# A helical minibinder against an AbiEi antitoxin

The surface our binder covers is built mainly from helices, with neighbouring loops completing the patch. It mixes aromatic and aliphatic side chains with charged ones, and belongs to an AbiEi antitoxin, a transcriptional regulator of a type IV toxin-antitoxin system from Candidatus Thermoplasmatota.

Here is the target: MNRYTKMYGWLYNTFGTTQFTTNDFRMMFPSPQPTKTIHDLIKLDFMKRVQHGKYQMVKPEEFVRQIVQDNVNKEGIVQQAEKIYAFCESTAVTIWTGGYYWTDFTKGFKPIHIKVFMKDMSYWIDFFKRHDAEYVIAGEQKTLFGVTYVVHPTDTILYEMKDGDPIIPLKEMIQFCQDNILSYRPALEYLDKKLNLGLFSDHEQAAS

And here is our starting binder, 66 residues with two helices: MSYSDYSEKQERALKRLGKKFEKFLEKIAEKQEENGDEFSDEDEEELEKALRSIVSEALKALDENS

Here is the predicted structure of the unmutated complex.
């Protein structure tokens, strides 16, 4: 666990929401570099400066709200992109089902899957850096936390527009679900009934 | 997005998760009082899982209304 997260727990239990000085911090939490430590805690949104030389711990509820807001802000950045992309995989399933089906919910991780052209990868790397957004290339092993873009470089992107969002076509999303049927059968059954797609025989539909 | 237009259900979830996070910080302080700054590998893993769970629940609460 990050040492600053442990410091947050210690400092919040020491000071609560009471304002304190740099000297109060130094006396209660000895550090070789107290000014740097305070700067880092503020940068992580664990602490805030209320005036020169006076600080206050961020309330736990306020911190949770800031994490949520920061992640919501990062979800929308692709609307600013100047290169072609399309939502794919589980993200496309969630969009096509109108939020009915959510299968990629993992412990502390919310992936946003996009297809991009392989030739545009340098643009996308710079784009995510400029927006301070986390990303991973699909298939790379990386510990993921919060909202993370999962980037699928490809030579071919077909897409439809749904509520202003470029998304893989319904047919491609259905194929993805069929290729991963153990995870996505409920999503296919939902869409089949709602859109009358004829994906299941009467015998197969009874197996939900 | 400078506005957060949370539903009543989302607001209740965020408040509940704020309380869970506060209890998590209390747990950190208890472990630190017992062990100093060096937690066992088991305690580190337990606390990391708890933090990831809180963040995951917060993100899920935003999507319940979509």
């Amino acid at each position: 666990m990050n040492r600053y997260t442990k410091m947050y727990g210690w400092l919040y239990n020491t000071f609560g929401t009471t304002q304190f000085t740099t000297n109060d911090f130094r006396m209660m939490f000895p550090s070789p570099q107290p000014t740097k430590t305070i700067h880092d805690l503020i940068k992580l949104d664990f602490m805030k400066r209320v005036q020169h030389g006076k600080y206050q711990m961020v309330k736990p509820e306020e911190f949770v709200r800031q994490i949520v807001q920061d992640n919501v802000n990062k979800e929308g950045i692709v609307q600013q992109a100047e290169k072609i992309y399309a939502f794919c995989e589980s993200t496309a399933v969630t969009i096509w089902t109108g939020g009915y089906y959510w299968t990629d919910f993992t412990k502390g991780f919310k992936p946003i899957h996009i297809k991009v052209f392989m030739k545009d990868m340098s643009y996308w790397i710079d784009f995510f850096k400029r927006h301070d957004a986390e990303y991973v290339i699909a298939g790379e092993q990386k510990t993921l936390f919060g909202v993370t873009y999962v980037v699928h470089p490809t030579d071919t992107i077909l897409y439809e527009m749904k509520d202003g969002d470029p998304i893989i076509p319904l047919k491609e999303m259905i194929q993805f679900c069929q290729d991963n049927i153990l995870s996505y059968r409920p999503a296919l059954e939902y869409l089949d009934k709602k859109l009358n797609l004829g994906l299941f025989s009467d015998h197969e539909q009874a197996a939900s | 997005m400078s506005y957060s237009d949370y539903s009543e259900k989302q607001e209740r979830a965020l408040k509940r998760l704020g309380k869970k996070f506060e209890k998590f910080l209390e747990k950190i302080a208890e472990k630190q009082e017992e062990n100093g700054d060096e937690f066992s590998d088991e305690d580190e893993e337990e606390l990391e899982k708890a933090l990831r769970s809180i963040v995951s629940e917060a993100l899920k609460a935003l999507d319940e209304n979509s």

Nothing here is tested at the bench: the structures and all changes in binding are a model's predictions. Each trial alters the binder and is compared with the baseline, the best design up to that point.

## 1. Position 56

We swap S to A at position 56, and by the model, binding is about as likely as before. In the binder's second helix, serine rests against target F105 and K107, while alanine only grazes W102 and F105. The hydroxyl seems dispensable, and the baseline stays.

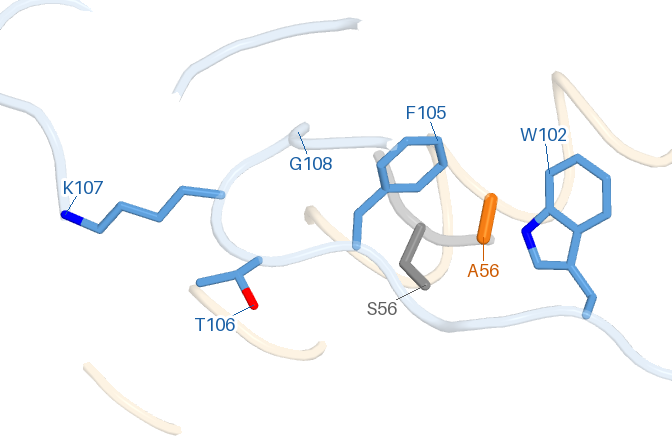
S to A at position 56 near target W102, F105 and K107, with the old side chain gray, the new one orange and target residues blue. In every panel, a dashed line is a polar contact in that particular model; the description keeps to bonds found in a majority of the models.

## 2. Position 2

With S to K at position 2, the design is more likely to bind, by the model. Serine in this N-terminal loop has no stable partner, and lysine just brushes target V72. Elsewhere, binder D63 loses its salt bridge to target K110. The contacts don't explain the gain, but K2 joins the baseline.

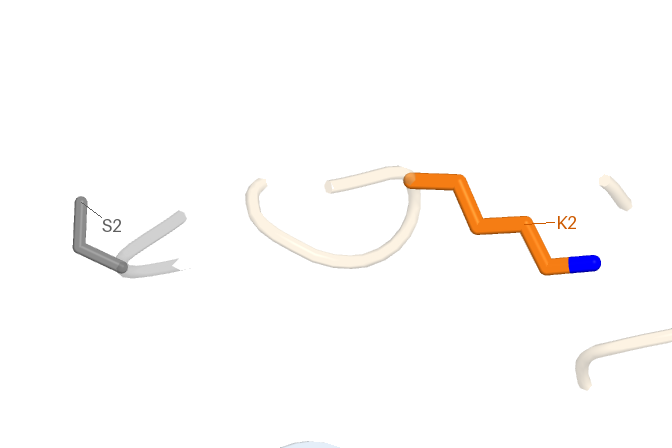
S to K at position 2, with the old binder overlaid on the new pose and no target residue close enough to draw.

## 3. Position 58

Next comes A to Q at position 58, which leaves the predicted chance of binding about level. Alanine in the second helix skims target V64 and V68; the longer glutamine settles against V68. The binder repositions, gaining some contacts and losing others, perhaps an even trade. We keep alanine.

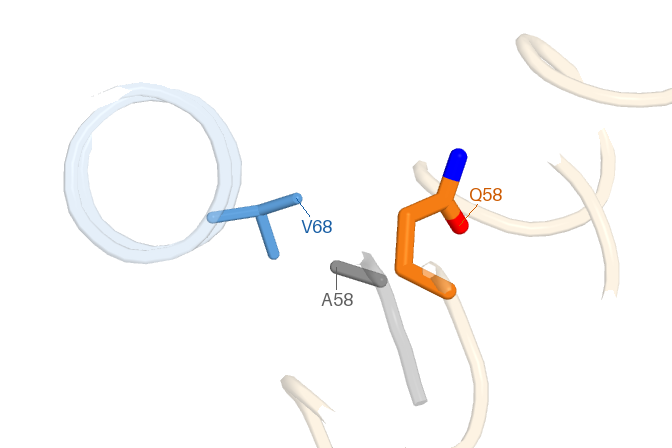
A to Q at position 58 beside target V68, with the old binder overlaid on the new pose.

## 4. Position 39

Swapping F to D at position 39 makes little difference to the model. From the loop between the helices, phenylalanine lies against target M1 and K6. Aspartate hardly reaches K6, despite their opposite charges. The binder moves, and its I54 meets target V64, which may compensate. The baseline stands.

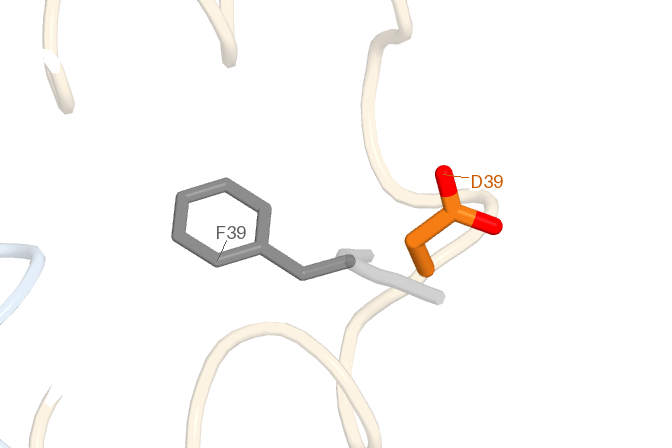
F to D at position 39, with the old binder overlaid on the new pose and no target residue within drawing range.

## 5. Position 39

Now we try F to A at position 39, and the modelled likelihood of binding holds steady. Alanine also gives up target M1 and only grazes K6 as the binder resettles. The ring appears unnecessary in this design, though F39 remains in the baseline.

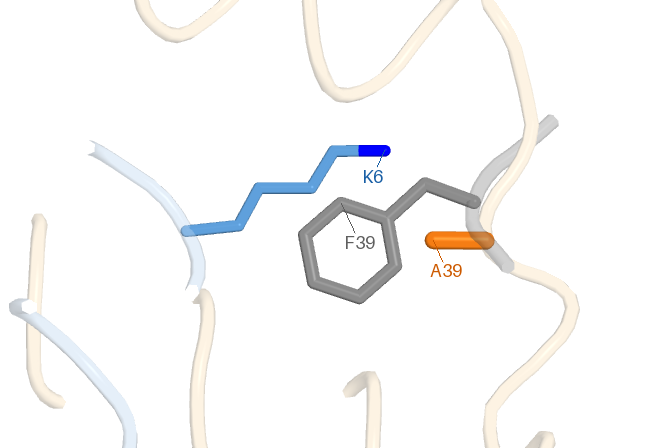
F to A at position 39 near target K6, with the old binder overlaid on the new pose.

## 6. Position 62

For L to I at position 62, the model finds binding more likely. Both side chains, late in the second helix, lean on target V68. Isoleucine branches closer to the backbone and might fit better, but the contacts show no difference. We carry I62 forward.

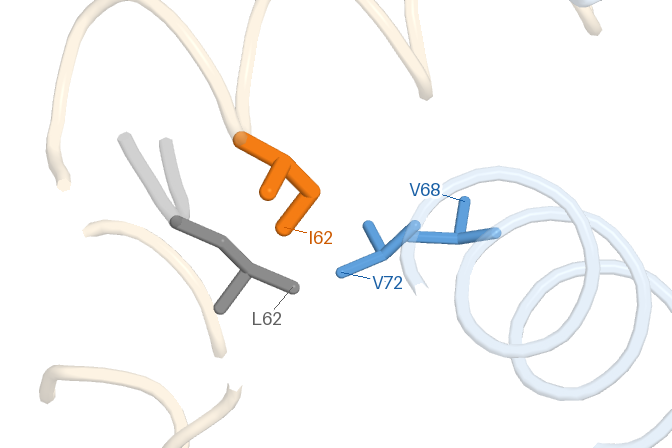
L to I at position 62 beside target V68 and V72.

## 7. Position 21

Changing F to I at position 21 leaves the design less likely to bind, by the model. Phenylalanine reaches from the first helix to target Y8, P60, F63 and V64. Isoleucine keeps only P60 and V64, and the binder shifts, costing its E22 a hydrogen bond to target Y12. This hydrophobic patch probably needs the ring's breadth, so F21 stays.

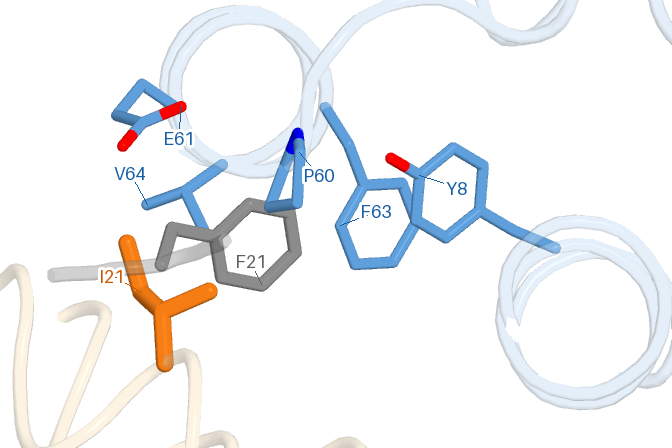
F to I at position 21 among target Y8, P60, F63 and V64.

## 8. Position 11

We reverse a charge, E to R at position 11, and binding becomes more likely in the model. Glutamate in the first helix forms a salt bridge with target R65, whereas arginine has no lasting partner. The binder moves, bringing its E48 into a salt bridge with target K6 and its L51 against target M1. That new seating may outweigh the lost pair. R11 enters the baseline.

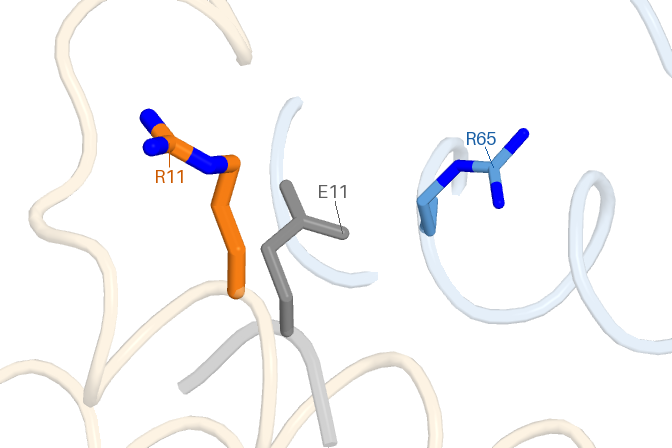
E to R at position 11 near target R65.

## 9. Position 22

The swap of E to S at position 22 raises the predicted likelihood of binding. In the first helix, both residues touch target P60, and glutamate's hydrogen bond to Y12 is already gone from the baseline. Removing an unpaired charge beside a nonpolar proline may help, though the contacts offer no clear reason. We adopt S22.

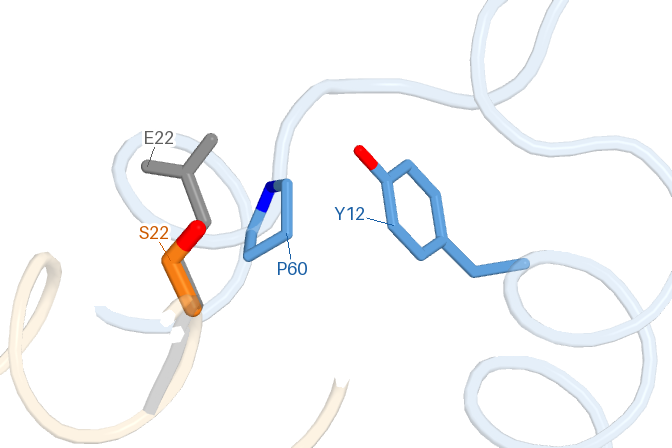
E to S at position 22 beside target Y12 and P60.

## 10. Positions 1, 29 and 47

Three swaps arrive together: M to Y at position 1, A to Q at position 29 and L to Y at position 47. The result is more likely to bind, by the model.

Terminal Y1 keeps methionine's contact with target V72 and backbone hydrogen bond to N73. Q29, in the first helix, grazes target N13 just as alanine does. In the second helix, L47 touches target G9, while Y47 spreads across K6, Y8 and G9 and hydrogen-bonds to the backbone of T5 and G9. Glycine leaves backbone accessible, which could suit tyrosine, but we cannot credit any single swap. All three go forward.

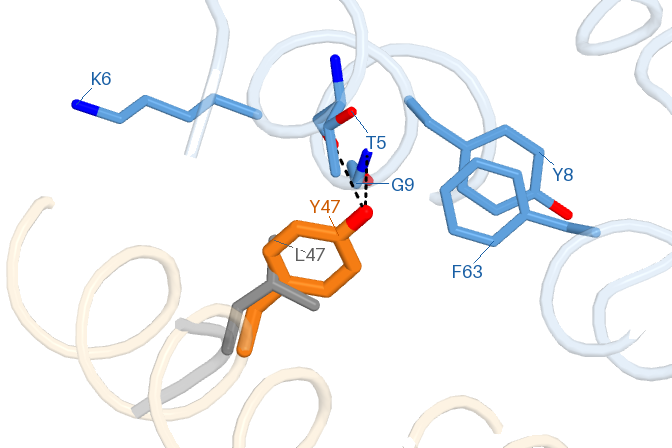
L to Y at position 47 against target T5, K6, Y8 and G9.

## 11. Positions 19, 39 and 62

We combine K to V at position 19, F to E at position 39 and I to V at position 62. By the model, this design is far less likely to bind.

In the first helix, V19 nearly loses lysine's contact with the acidic target E61. F39, which by now covers target G9, W10 and N13, gives way to a glutamate that forms a salt bridge with K6. V62 sits against target V68, which I62 by now only brushes. Losing the ring or the lysine could hurt, but the blame cannot be separated, and the earlier swaps at 39 were tolerated in a different pose. We keep none of these.

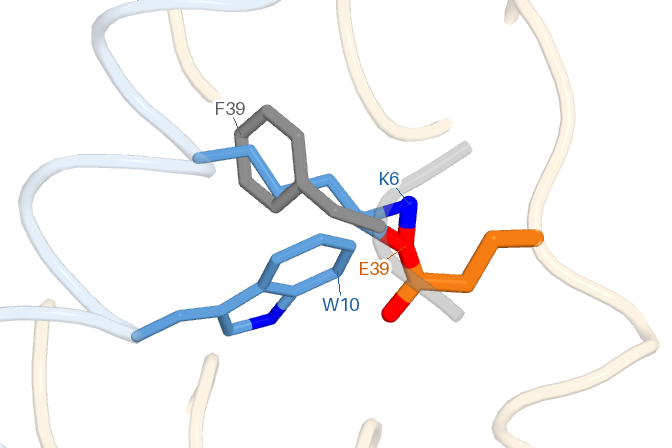
F to E at position 39 near target K6 and W10, with the old binder overlaid on the new pose.

## 12. Position 18

With G to M at position 18, the model's verdict is essentially unchanged. Glycine in the first helix scarcely meets target E61 and V64; methionine rests on both and on R65. However, binder L14, K19 and S22 lose contacts, so the added bulk may simply displace its neighbours. G18 remains.

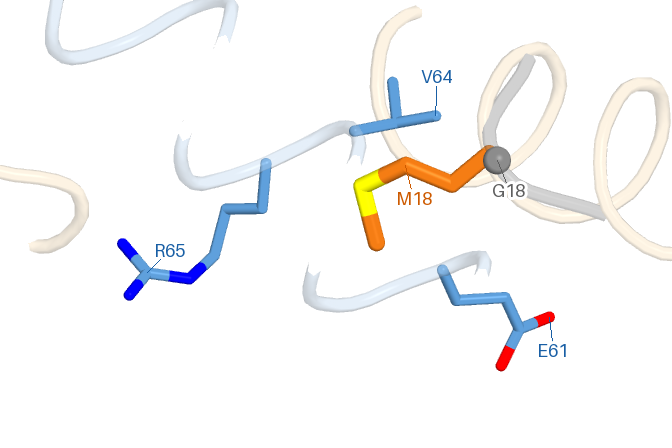
G to M at position 18 against target E61, V64 and R65.

## 13. Position 63

Lengthening D to E at position 63 makes binding neither more nor less likely, by the model. At the end of the second helix, either acid forms a salt bridge with target K110. Glutamate trades target W102 for F105 and avoids aspartate's closeness to the like-charged E75, with no evident benefit. The baseline keeps D63.

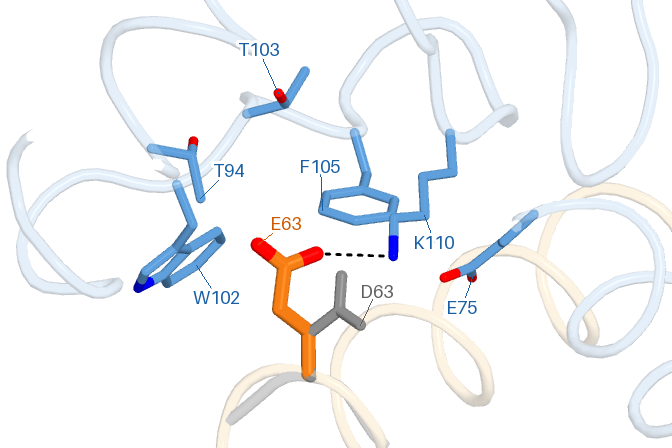
D to E at position 63 among target E75, W102, F105 and K110.

## 14. Position 3

After Y to D at position 3, predicted binding is much the same. Tyrosine lies against target R65, with a backbone hydrogen bond to Q69. Aspartate holds neither, and binder Y1 also lets go of target V72 and N73. These terminal contacts apparently contribute little. We stay with Y3.

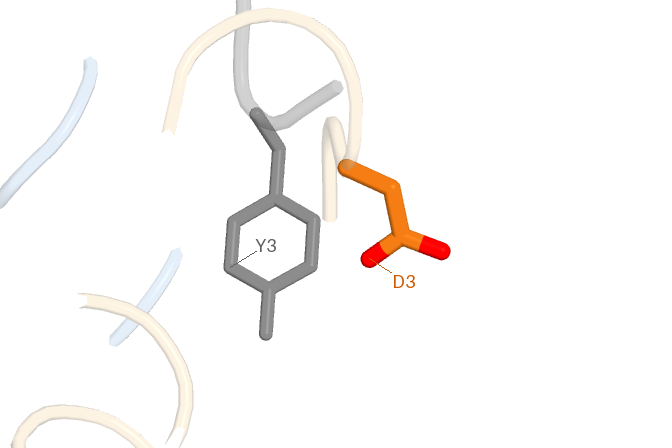
Y to D at position 3, with the old binder overlaid on the new pose and no target residue near enough to show.

## 15. Positions 1, 47 and 56

Here we swap Y to S at position 1, Y to V at position 47 and S to G at position 56. The model rates binding about equally likely.

S1 loses target V72 but makes backbone hydrogen bonds to Q69 and N73. V47 gives up tyrosine's hydrogen bonds and only skims target G9, while G56 loosens the contact with target G108. Meanwhile, binder F21 regains target Y8 and P60, possibly compensating. Y47 therefore looks replaceable, at least in this combination. The baseline is unchanged.

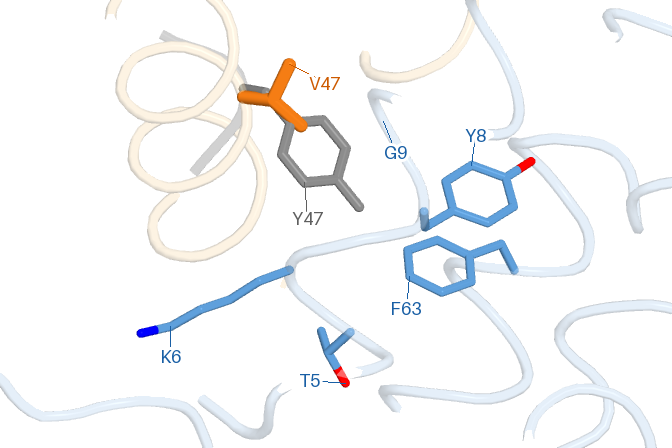
Y to V at position 47 near target T5, K6, Y8 and G9.

## 16. Position 28

Going from I to T at position 28 scarcely moves the prediction. Both side chains in the first helix only brush target N13, so this now looks like an edge position that tolerates polarity. Binder Q29 gains a hydrogen bond to the backbone of target Y12, but we retain I28.

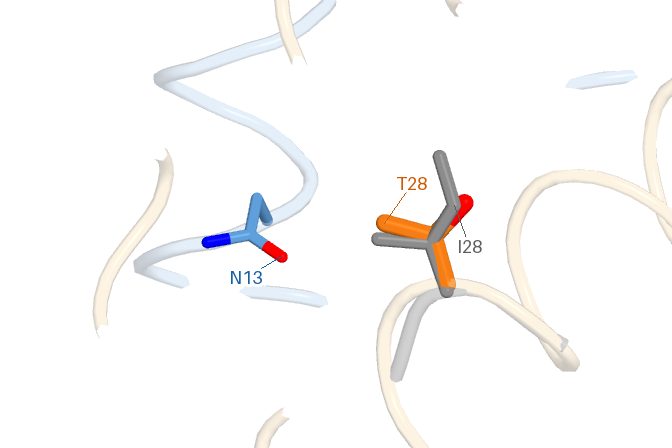
I to T at position 28 near target N13.

## 17. Position 59

The swap of L to K at position 59 makes binding far less likely, by the model. Leucine in the second helix nestles against target G146 and V147. Lysine leaves them, touches V72 and forms a salt bridge with E75, but also comes close to the positive K110. Lost hydrophobic packing and charge repulsion probably outweigh the new pair. L59 stays.

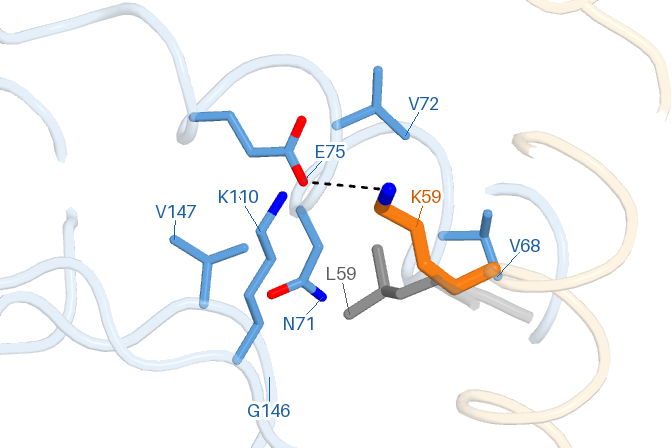
L to K at position 59 among target V72, E75, K110, G146 and V147.

## What this target wants

The best design is the one from trial 10, carrying Y1, K2, R11, S22, Q29, Y47 and I62. By the model, it is far more likely to bind than the start, and its interface is confidently predicted.

Here is its sequence: YKYSDYSEKQRRALKRLGKKFSKFLEKIQEKQEENGDEFSDEDEEEYEKALRSIVSEALKAIDENS

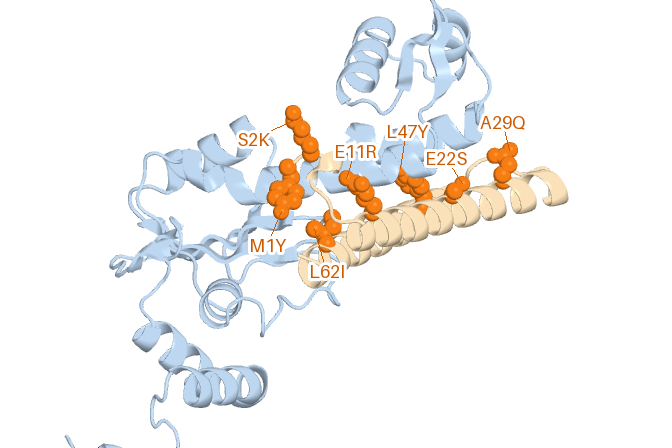
The final complex, with the target pale blue, the binder pale orange and side chains that differ from the start as orange spheres.

The predictions favor a hydrophobic centre, with an aromatic ring at binder position 21 against target F63 and V64, and leucine at 59 against G146 and V147. Binder L25, L51, I54 and V55 extend that surface, though no trial changes them. Around it, the model prefers isoleucine to leucine at 62, serine to glutamate at 22, lysine to serine at 2 and arginine to glutamate at 11. Either acid at 63 pairs with target K110, while positions 3, 18, 28, 56 and 58 tolerate the swaps tried.

The predictions argue against trading the ring at 21 for isoleucine, placing lysine at 59, or combining V19, E39 and V62. On this surface, they favor preserving nonpolar packing over adding a salt bridge at its expense.